Q: What surface of the target does this antibody cover?

A: The target is a eukaryotic peptidyl-prolyl cis-trans isomerase. The Fv covers a patch made largely of loops, where exposed hydrophobic side chains lie among polar and positively charged ones.

Q: Here is the target sequence: MFGPTATASHVLVKDRARAEALKAEIEADVAGGAPLRAKFARVAEQHSTCPSAKKGGELGAFKPGQMVKEFDAVVFSGEIGAVLGPVDTQFGSHLILVTDREEAKK

And here is the starting Fv: VH: EVQLLESGGGLVQPGGSLRLSCAASGFSVGTSSMSWVRQAPGKGLEWVSAIFYGLPPPYYADSVKGRFTISRDNSKNTLYLQMNSLRDEDTAVYYCAKEIVKNAHRWFPDWGQGTLVTVSS VL: DIQMTQSPSSLSASVGDRVTITCQASQDIDDNLNWYQQRPGKAPKLLIFEASKLHTGVPSRFSGSGSGTDFTFTISSLQPEDIATYYCQQGYTMSFTFGQGTKLEIK

A model of the two together, with the target as the first chain:
């Protein structure tokens, strides 16, 4: 078969300060009872500069090495179901939500 | 020095298929973001598709989604555009372009000279 | 998608004239605006990136300014070789869009 896979969504914004503000907004709303996946998706639709904004920030499933190094490292080690980041890349700053991760077989 | 050379254009009937190639030199296609941009005769530039280094899956303009597929072969340092179910409105010169991404800014400093696709009944 | 609207659609000017072309974005794109020149029968050529920065090798008579939604491209003293169509392009989202173009002719 193949190595591990991860499924993730993200919010991409121009700089770290904007990403930090959006992270705080999501975490506050979730603490107040908002569903995390729905809130994260809405923030992506409203603020993300990536085409995935149209799909609530969904990137689908991917393998190690298919994303830029900084993003990839967070996705394959980060906590599932938490708002990860901000992660800075050449594209801007990312908030990341890992929704699933499968280990390599055997 | 960056160079891009498109090929594979030609005359095709509606419903037909073509595969465009963009041979690159002076940089690695595998570590670059690249696009196809087309221009119908007498019309403006229209972005068609992009393939990105390390970020989302390839993306397509709505007018070509489901019919066109962008891909690359790193061993040949070549970008491709597979065009299926071609229509009269797909008639255009097709350019490949190399993107620069820096500090969350994106622009196209390098373009090929284009290859003409004519879809005619 | 972000729509880019150029004005004018075409213009005629004399050699030596100052030429101004404008580009308006349908939303705030900061300074993520680029300008391209396309001479007849040729591929587009990058002139200006990040709204105001001159690409390597581009003559200093070309300039750009603006941020947010309103951008301006200027040729300070029009030359015969500047006959071309000029395009703005937003680089803010990864699904890029171009303005409809401005065709520039010499009287």
């Amino acid at each position: 078969m193949f190595g591990p896979t991860a499924t993730a969504s993200h919010v991409l914004v121009k700089d770290r300060a904007r990403a930090e503000a959006l992270k705080a907004e999501i975490e506050a709303d979730v603490a107040g009872g908002a569903p995390l996946r729905a809130k994260f998706a809405r923030v992506a639709e409203q603020h993300s500069t990536c085409p995935s904004a149209k799909k609530g920030g969904e990137l689908g499933a991917f393998k190690p090495g298919q994303m830029v190094k900084e993003f990839d490292a967070v996705v394959f080690s980060g906590e599932i179901g938490a708002v990860l980041g901000p992660v800075d890349t050449q594209f801007g700053s990312h908030l990341i939500l890992v929704t699933d991760r499968e280990e390599a077989k055997k | 020095e960056v160079q891009l050379l498109e090929s594979g254009g030609g005359l095709v009937q509606p419903g037909g298929s073509l595969r465009l190639s963009c041979a690159a030199s002076g940089f690695s296609v595998g570590t670059s973001s690249m696009s196809w941009v087309r221009q119908a005769p007498g019309k403006g530039l229209e972005w068609v598709s992009a393939i990105f280094y390390g970020l989302p899956p390839p993306y397509y303009a709505d007018s070509v989604k489901g019919r066109f597929t962008i891909s690359r072969d790193n061993s040949k340092n070549t970008l491709y555009l597979q065009m299926n179910s071609l229509r009269d409105e797909d008639t255009a010169v097709y350019y490949c372009a190399k993107e620069i991404v820096k500090n969350a800014h994106r622009w196209f400093p390098d373009w090929g000279q284009g290859t003409l696709v004519t879809v005619s009944s | 998608d972000i729509q880019m609207t150029q004005s004018p659609s075409s213009l005629s000017a004399s050699v030596g004239d100052r030429v101004t072309i404008t580009c308006q974005a349908s939303q705030d794109i900061d300074d993520n605006l680029n300008w391209y020149q396309q001479r007849p029968g040729k591929a587009p050529k990058l002139l200006i990136f990040e709204a105001s920065k001159l690409h390597t090798g581009v003559p200093s008579r070309f300039s750009g300014s603006g941020s947010g939604t309103d951008f301006t491209f200027t040729i300070s003293s029009l030359q015969p070789e500047d006959i071309a169509t000029y395009y703005c392009q937003q680089g803010y989202t990864m699904s890029f869009t171009f303005g409809q173009g401005t065709k520039l002719e010499i009287k």

How should I read the answers?

A: Nothing here is measured: the structures are predicted, and each change in binding reflects a model's assessment of the interface. Numbering is sequential along each chain. Binder residues carry VH or VL, and all others belong to the target. Each variant is built on the running best and compared with it.

Q: What happens with VH A104I and VL D30E together?

A: VH A104, in CDR-H3, makes a backbone-to-backbone hydrogen bond with Q90, while VL D30, in CDR-L1, forms a salt bridge with K14. The pair is expected to reduce affinity. No reliable bound structure emerges. Isoleucine may crowd the loop, or the longer glutamate may misplace the charge, but the effects can't be separated.

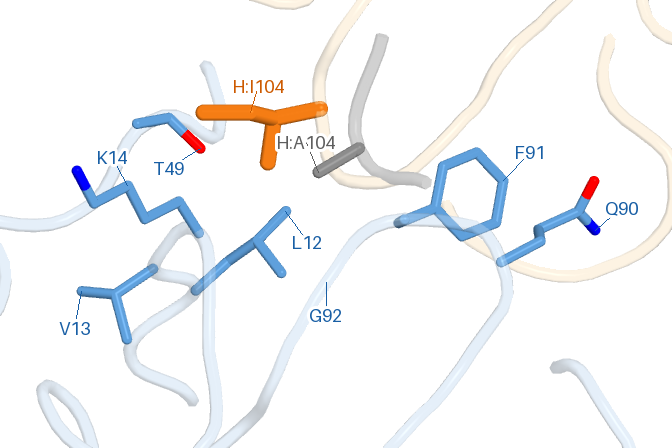
VH A104I near target K14, Q90 and F91, with the old side chain gray, the new one orange and target residues blue. Throughout, dashed lines are the polar contacts of just the one model drawn; the discussion ignores those that don't recur across predictions.

Q: And VH L55A with VH N103G?

A: VH L55, in CDR-H2, rests against F91, and VH N103, in CDR-H3, grazes Q90. Computed binding goes down sharply, and the model cannot place the antibody with confidence. Alanine offers less hydrophobic surface and glycine loosens a loop, so either could contribute.

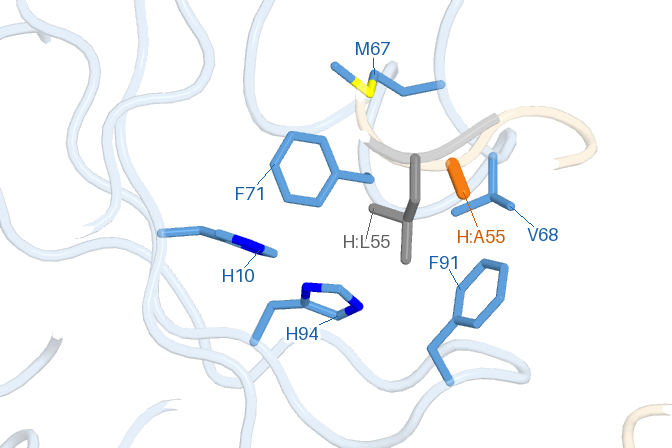
VH L55A with target H10, M67, V68 and F91.

Q: What does VL M94E do?

A: VL M94, in CDR-L3, lies against C50, P51 and F91, and its backbone hydrogen-bonds to that of T49. This swap is expected to reduce affinity. The binding geometry becomes uncertain, probably because a carboxylate is costly to bury among such nonpolar neighbours.

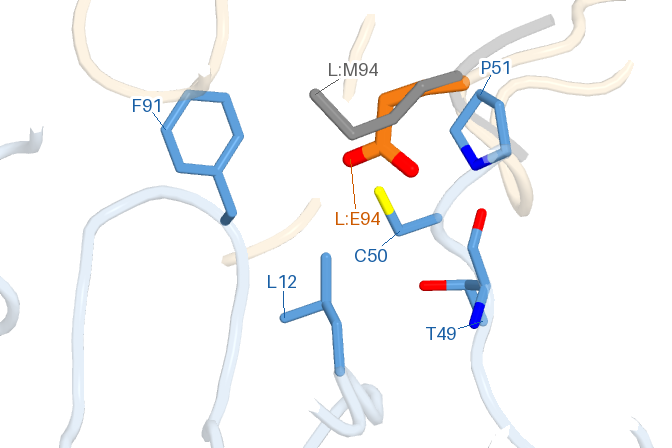
VL M94E with target T49, C50, P51 and F91.

Q: How about VH A104G plus VL Y92L?

A: VH A104 has its backbone bond to Q90, and VL Y92, in CDR-L3, leans on T49. Computed binding goes down, with no dependable structure to inspect. Added flexibility in CDR-H3 or the missing aromatic ring might be responsible.

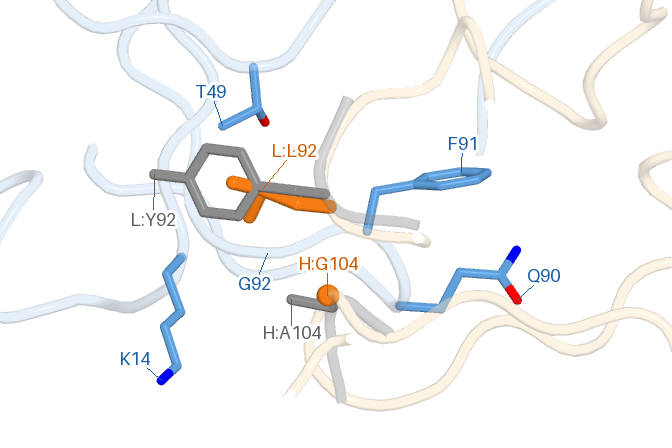
VH A104G and VL Y92L with target K14, T49, Q90 and F91.

Q: What about VH N103T alone?

A: The asparagine only brushes Q90. Threonine here is expected to reduce affinity, and the complex is no longer confidently modelled. So light a contact doesn't explain that; perhaps asparagine supports a loop shape that a branched residue disfavors.

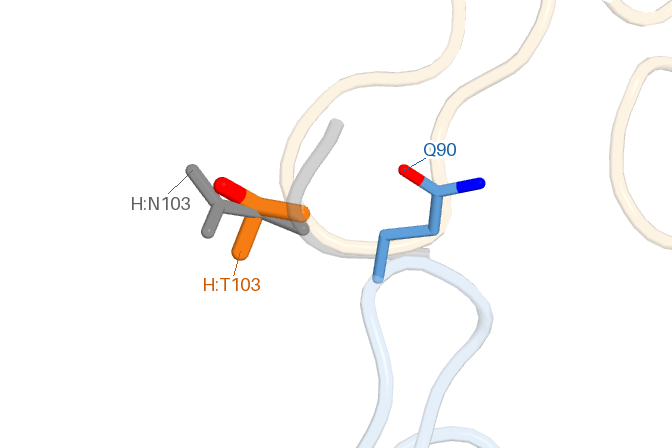
VH N103T beside target Q90.

Q: Suppose we combine VH Y53F and VH K102Q?

A: VH Y53, in CDR-H2, skims V68, Q90 and F91, while VH K102, in CDR-H3, just reaches Q90. Computed binding goes up, and both swaps enter the running best. The new residues keep the same faint contacts, but nearby VH F52 now meets F91, VH L55 meets H10 and VH P56 meets Q66. CDR-H2 seems to settle more closely, though neither swap can be credited alone.

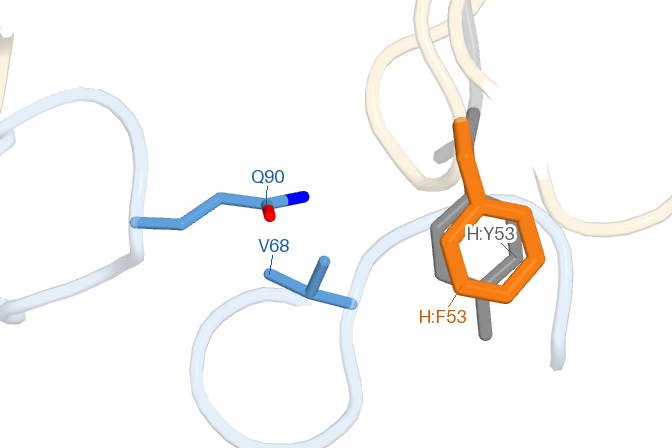
VH Y53F near target V68 and Q90.

Q: What comes of VH G54L?

A: This CDR-H2 glycine hydrogen-bonds to V68, backbone to backbone. The swap is expected to reduce affinity greatly, and it leaves no trustworthy model of the complex. Such a close approach probably allows little room for a side chain, or needs backbone angles that suit glycine.

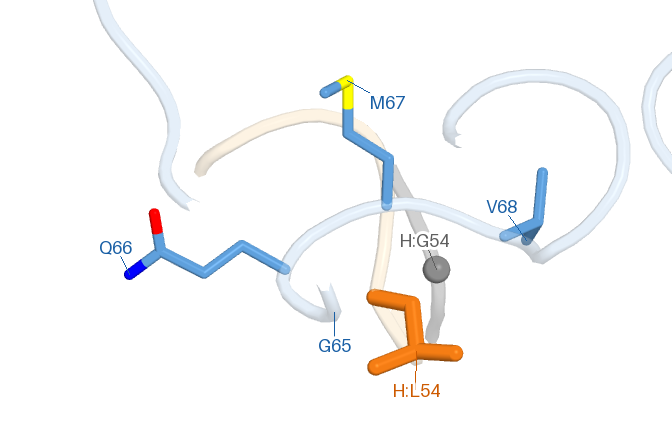
VH G54L with target Q66, M67 and V68.

Q: And VH F52W?

A: The phenylalanine, also in CDR-H2, sits against F91. Tryptophan is expected to enhance affinity and is carried forward. It touches both P51 and F91, although VH Y59 loses a contact with C50. The larger ring likely spans the hydrophobic patch more fully.

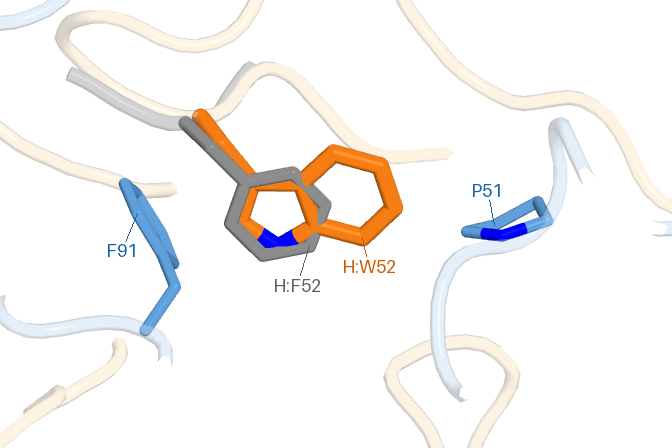
VH F52W with target P51 and F91.

Q: What follows from VH E99I with VL S95R?

A: VH E99, in CDR-H3, has no consistent contact with the target, and VL S95, in CDR-L3, grazes P51. Computed binding goes down steeply, and the antibody's placement becomes unreliable. The glutamate may support its own loop, or arginine may be repelled by nearby K54; the cause is unresolved.

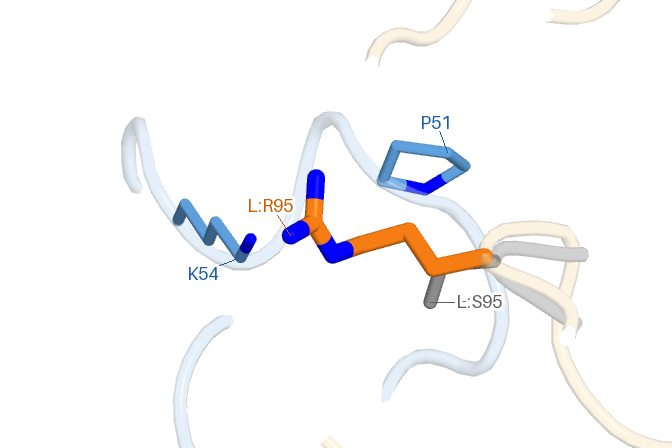
VL S95R, laid onto the earlier design's pose, near target P51 and K54.

Q: What is the effect of VH S28T?

A: This CDR-H1 serine makes no lasting contact with the target. Computed binding stays about level, so the running best keeps serine. Threonine also stays clear of the interface, which probably explains the indifference.

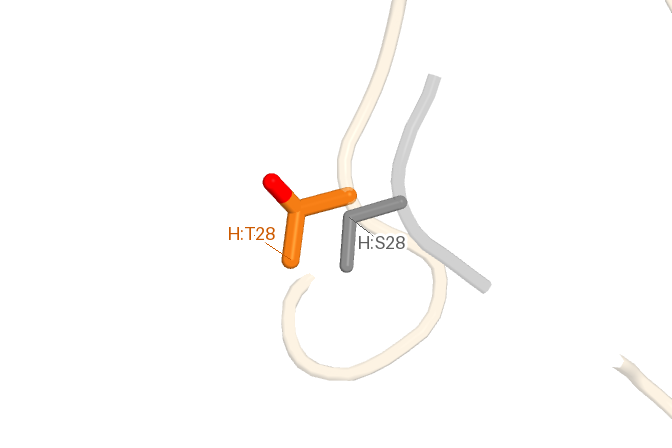
VH S28T, with no target residue close enough to draw.

Q: How does VH F53Y fare with VL Y92L?

A: VH F53 lightly touches V68, Q90 and F91. VL Y92 lies against T49 and by now also hydrogen-bonds to R18. Together the swaps are expected to reduce affinity. VH Y53 keeps the light contacts, while VL L92 retains T49 but loses R18. That missing bond is a plausible cause, though this pair doesn't isolate it.

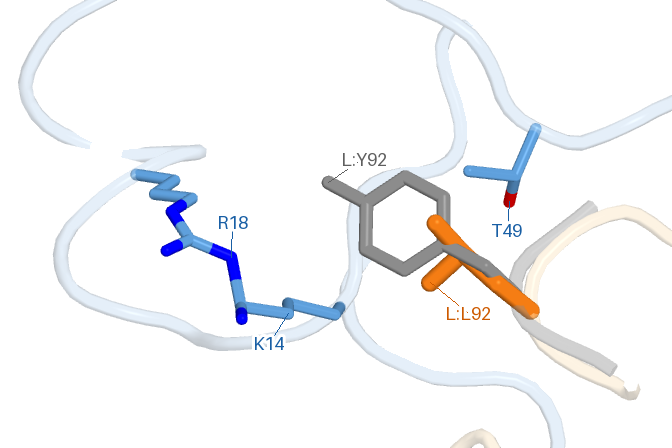
VL Y92L with target K14, R18 and T49.

Q: What about VH Q102K and VH R106N?

A: Both are in CDR-H3, where VH Q102 brushes Q90 and VH R106 hydrogen-bonds to the backbone of F91. Computed binding goes up, making this the running best. VH K102 still brushes Q90, and VH N106 has no regular target contact. However, K14 gains hydrogen bonds to the backbones of VH A104, VL G91 and VL Y92, while its salt bridge with VL D30 disappears, as does the contact of VL T93 with T49. Removing arginine may make room for K14's positive charge between the loops, but the swaps are not tested separately.

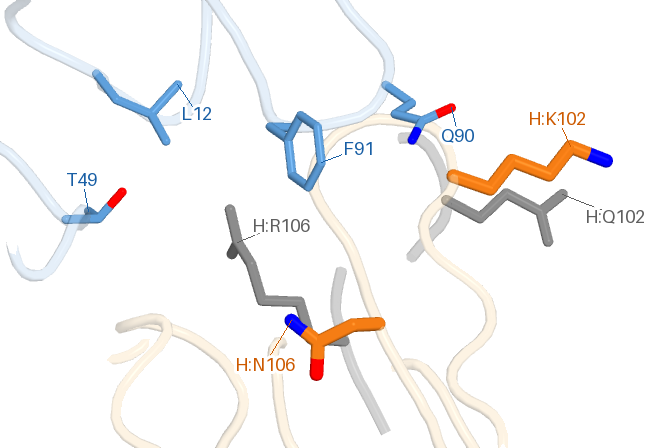
VH R106N and VH Q102K with target L12, T49, Q90 and F91.

Q: And VH F53Y on its own?

A: The phenylalanine skims V68, Q90 and F91. Restoring tyrosine is expected to enhance affinity, and it joins the running best. Its contacts are the same, so they don't account for the gain. The result suggests that the earlier VH Y53F pair gained through its other swap, or that the preference depends on the surrounding residues.

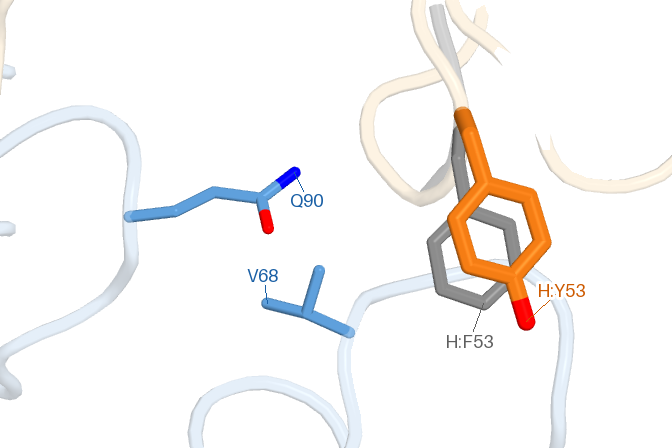
VH F53Y near target V68 and Q90.

Q: What does VL Y92L do by itself?

A: VL Y92 now touches K14 and T49, hydrogen-bonds to R18, and binds K14 through its backbone. Computed binding goes down. Leucine keeps only T49. K14 also loses its bonds to VH A104 and VL G91, returning to a salt bridge with VL D30. The tyrosine ring probably holds K14 in place while its hydroxyl reaches R18, and leucine does neither.

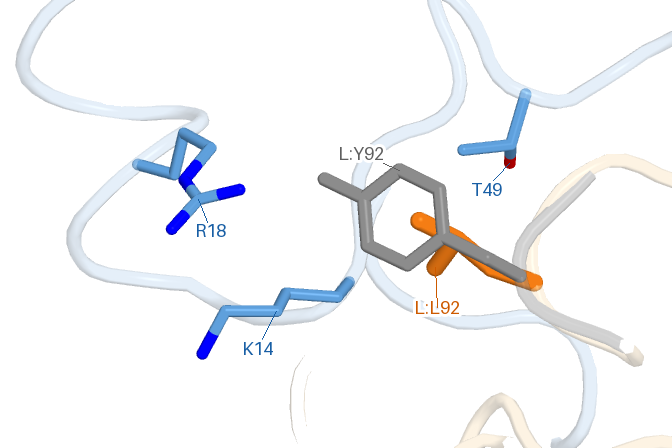
VL Y92L with target K14, R18 and T49.

Q: And VL Y92L combined with VL S95R?

A: VL Y92 engages K14, R18 and T49, and VL S95 just reaches P51. This variant is expected to reduce affinity. Leucine again keeps only T49, and K14 trades its bonds to the binder's backbone for VL D30. VL R95 lies against P51 and K54, bringing like charges together, and the salt bridge from VL D1 to K54 is lost. VH N103 gains a backbone bond with Q90, evidently too little to compensate. Since leucine alone is unfavorable, arginine's share is unclear.

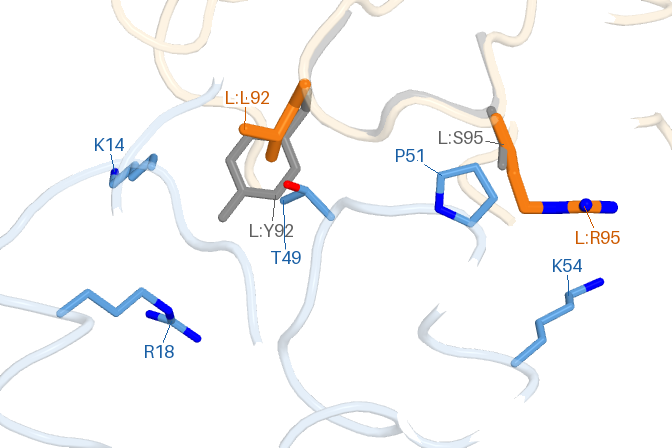
VL Y92L and VL S95R with target K14, R18, T49, P51 and K54.

Q: What happens with VH G54S and VH Y59W?

A: VH G54 has its backbone bond with V68, while VH Y59, in CDR-H2, rests on P51 and hydrogen-bonds to K54. Computed binding goes down by a large margin, and no credible bound arrangement appears. As with leucine, a side chain at VH position 54 may be poorly tolerated, but tryptophan also adds bulk and removes the tyrosine hydroxyl, so either could matter.

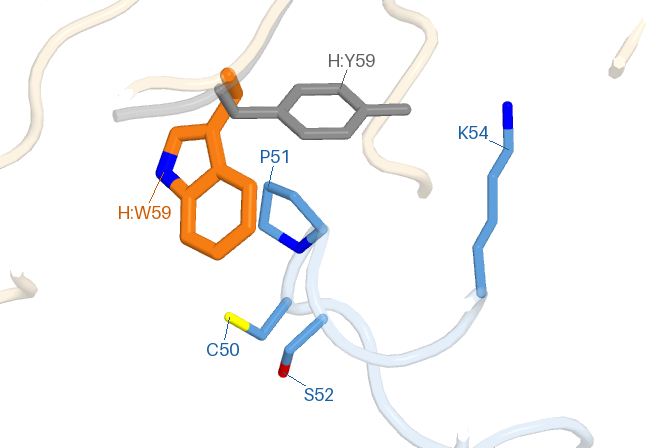
VH Y59W with target C50, P51, S52 and K54.

Q: Which design comes out best overall?

A: The running best after the lone VH F53Y swap: VH: EVQLLESGGGLVQPGGSLRLSCAASGFSVGTSSMSWVRQAPGKGLEWVSAIWYGLPPPYYADSVKGRFTISRDNSKNTLYLQMNSLRDEDTAVYYCAKEIVKNAHNWFPDWGQGTLVTVSS VL: DIQMTQSPSSLSASVGDRVTITCQASQDIDDNLNWYQQRPGKAPKLLIFEASKLHTGVPSRFSGSGSGTDFTFTISSLQPEDIATYYCQQGYTMSFTFGQGTKLEIK

Because VH positions 53 and 102 have reverted, it differs from the start only by VH F52W and VH R106N. Its interface is confidently modelled, and its computed binding is far stronger than the starting design's.

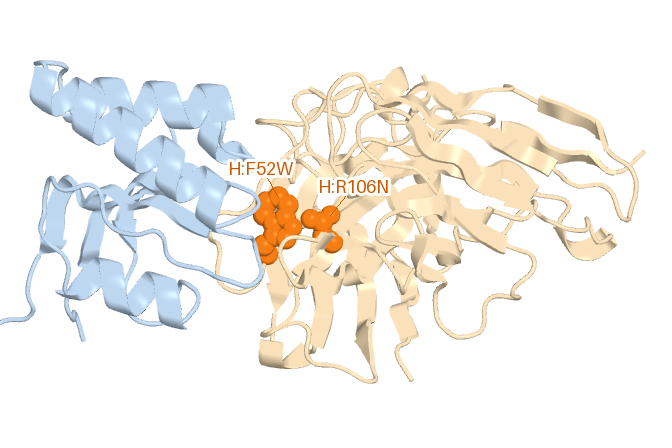
The whole final complex, with the target pale blue, the binder pale orange and side chains that differ from the start as orange spheres.

Q: So what does this target want from a binder?

A: The predictions favor hydrophobic cover for P51 and F91: tryptophan at VH 52 and methionine at VL 94 reach both, with VH L55 and VH V101 also against F91. They favor glycine at VH 54, whose backbone bonds to V68, alongside tyrosine at VH 53. In CDR-H3 they favor keeping VH N103 and VH A104, with VH K102 and VH N106 supported only as a pair.

The surrounding positive charges are met by polar groups. Tyrosine at VL 92 engages K14 and R18, and the backbones of VH A104 and VL G91 help hold K14. VL D30 pairs with R18, while K54 is met by VH Y59 and the framework residues VH D62 and VL D1.

The clearest things to avoid, by these predictions, are a negative charge at VL 94, leucine at VL 92, threonine at VH 103 and bulk at VH 54. Arginine at VL 95, beside K54, is suspect too, though it appears only in combination.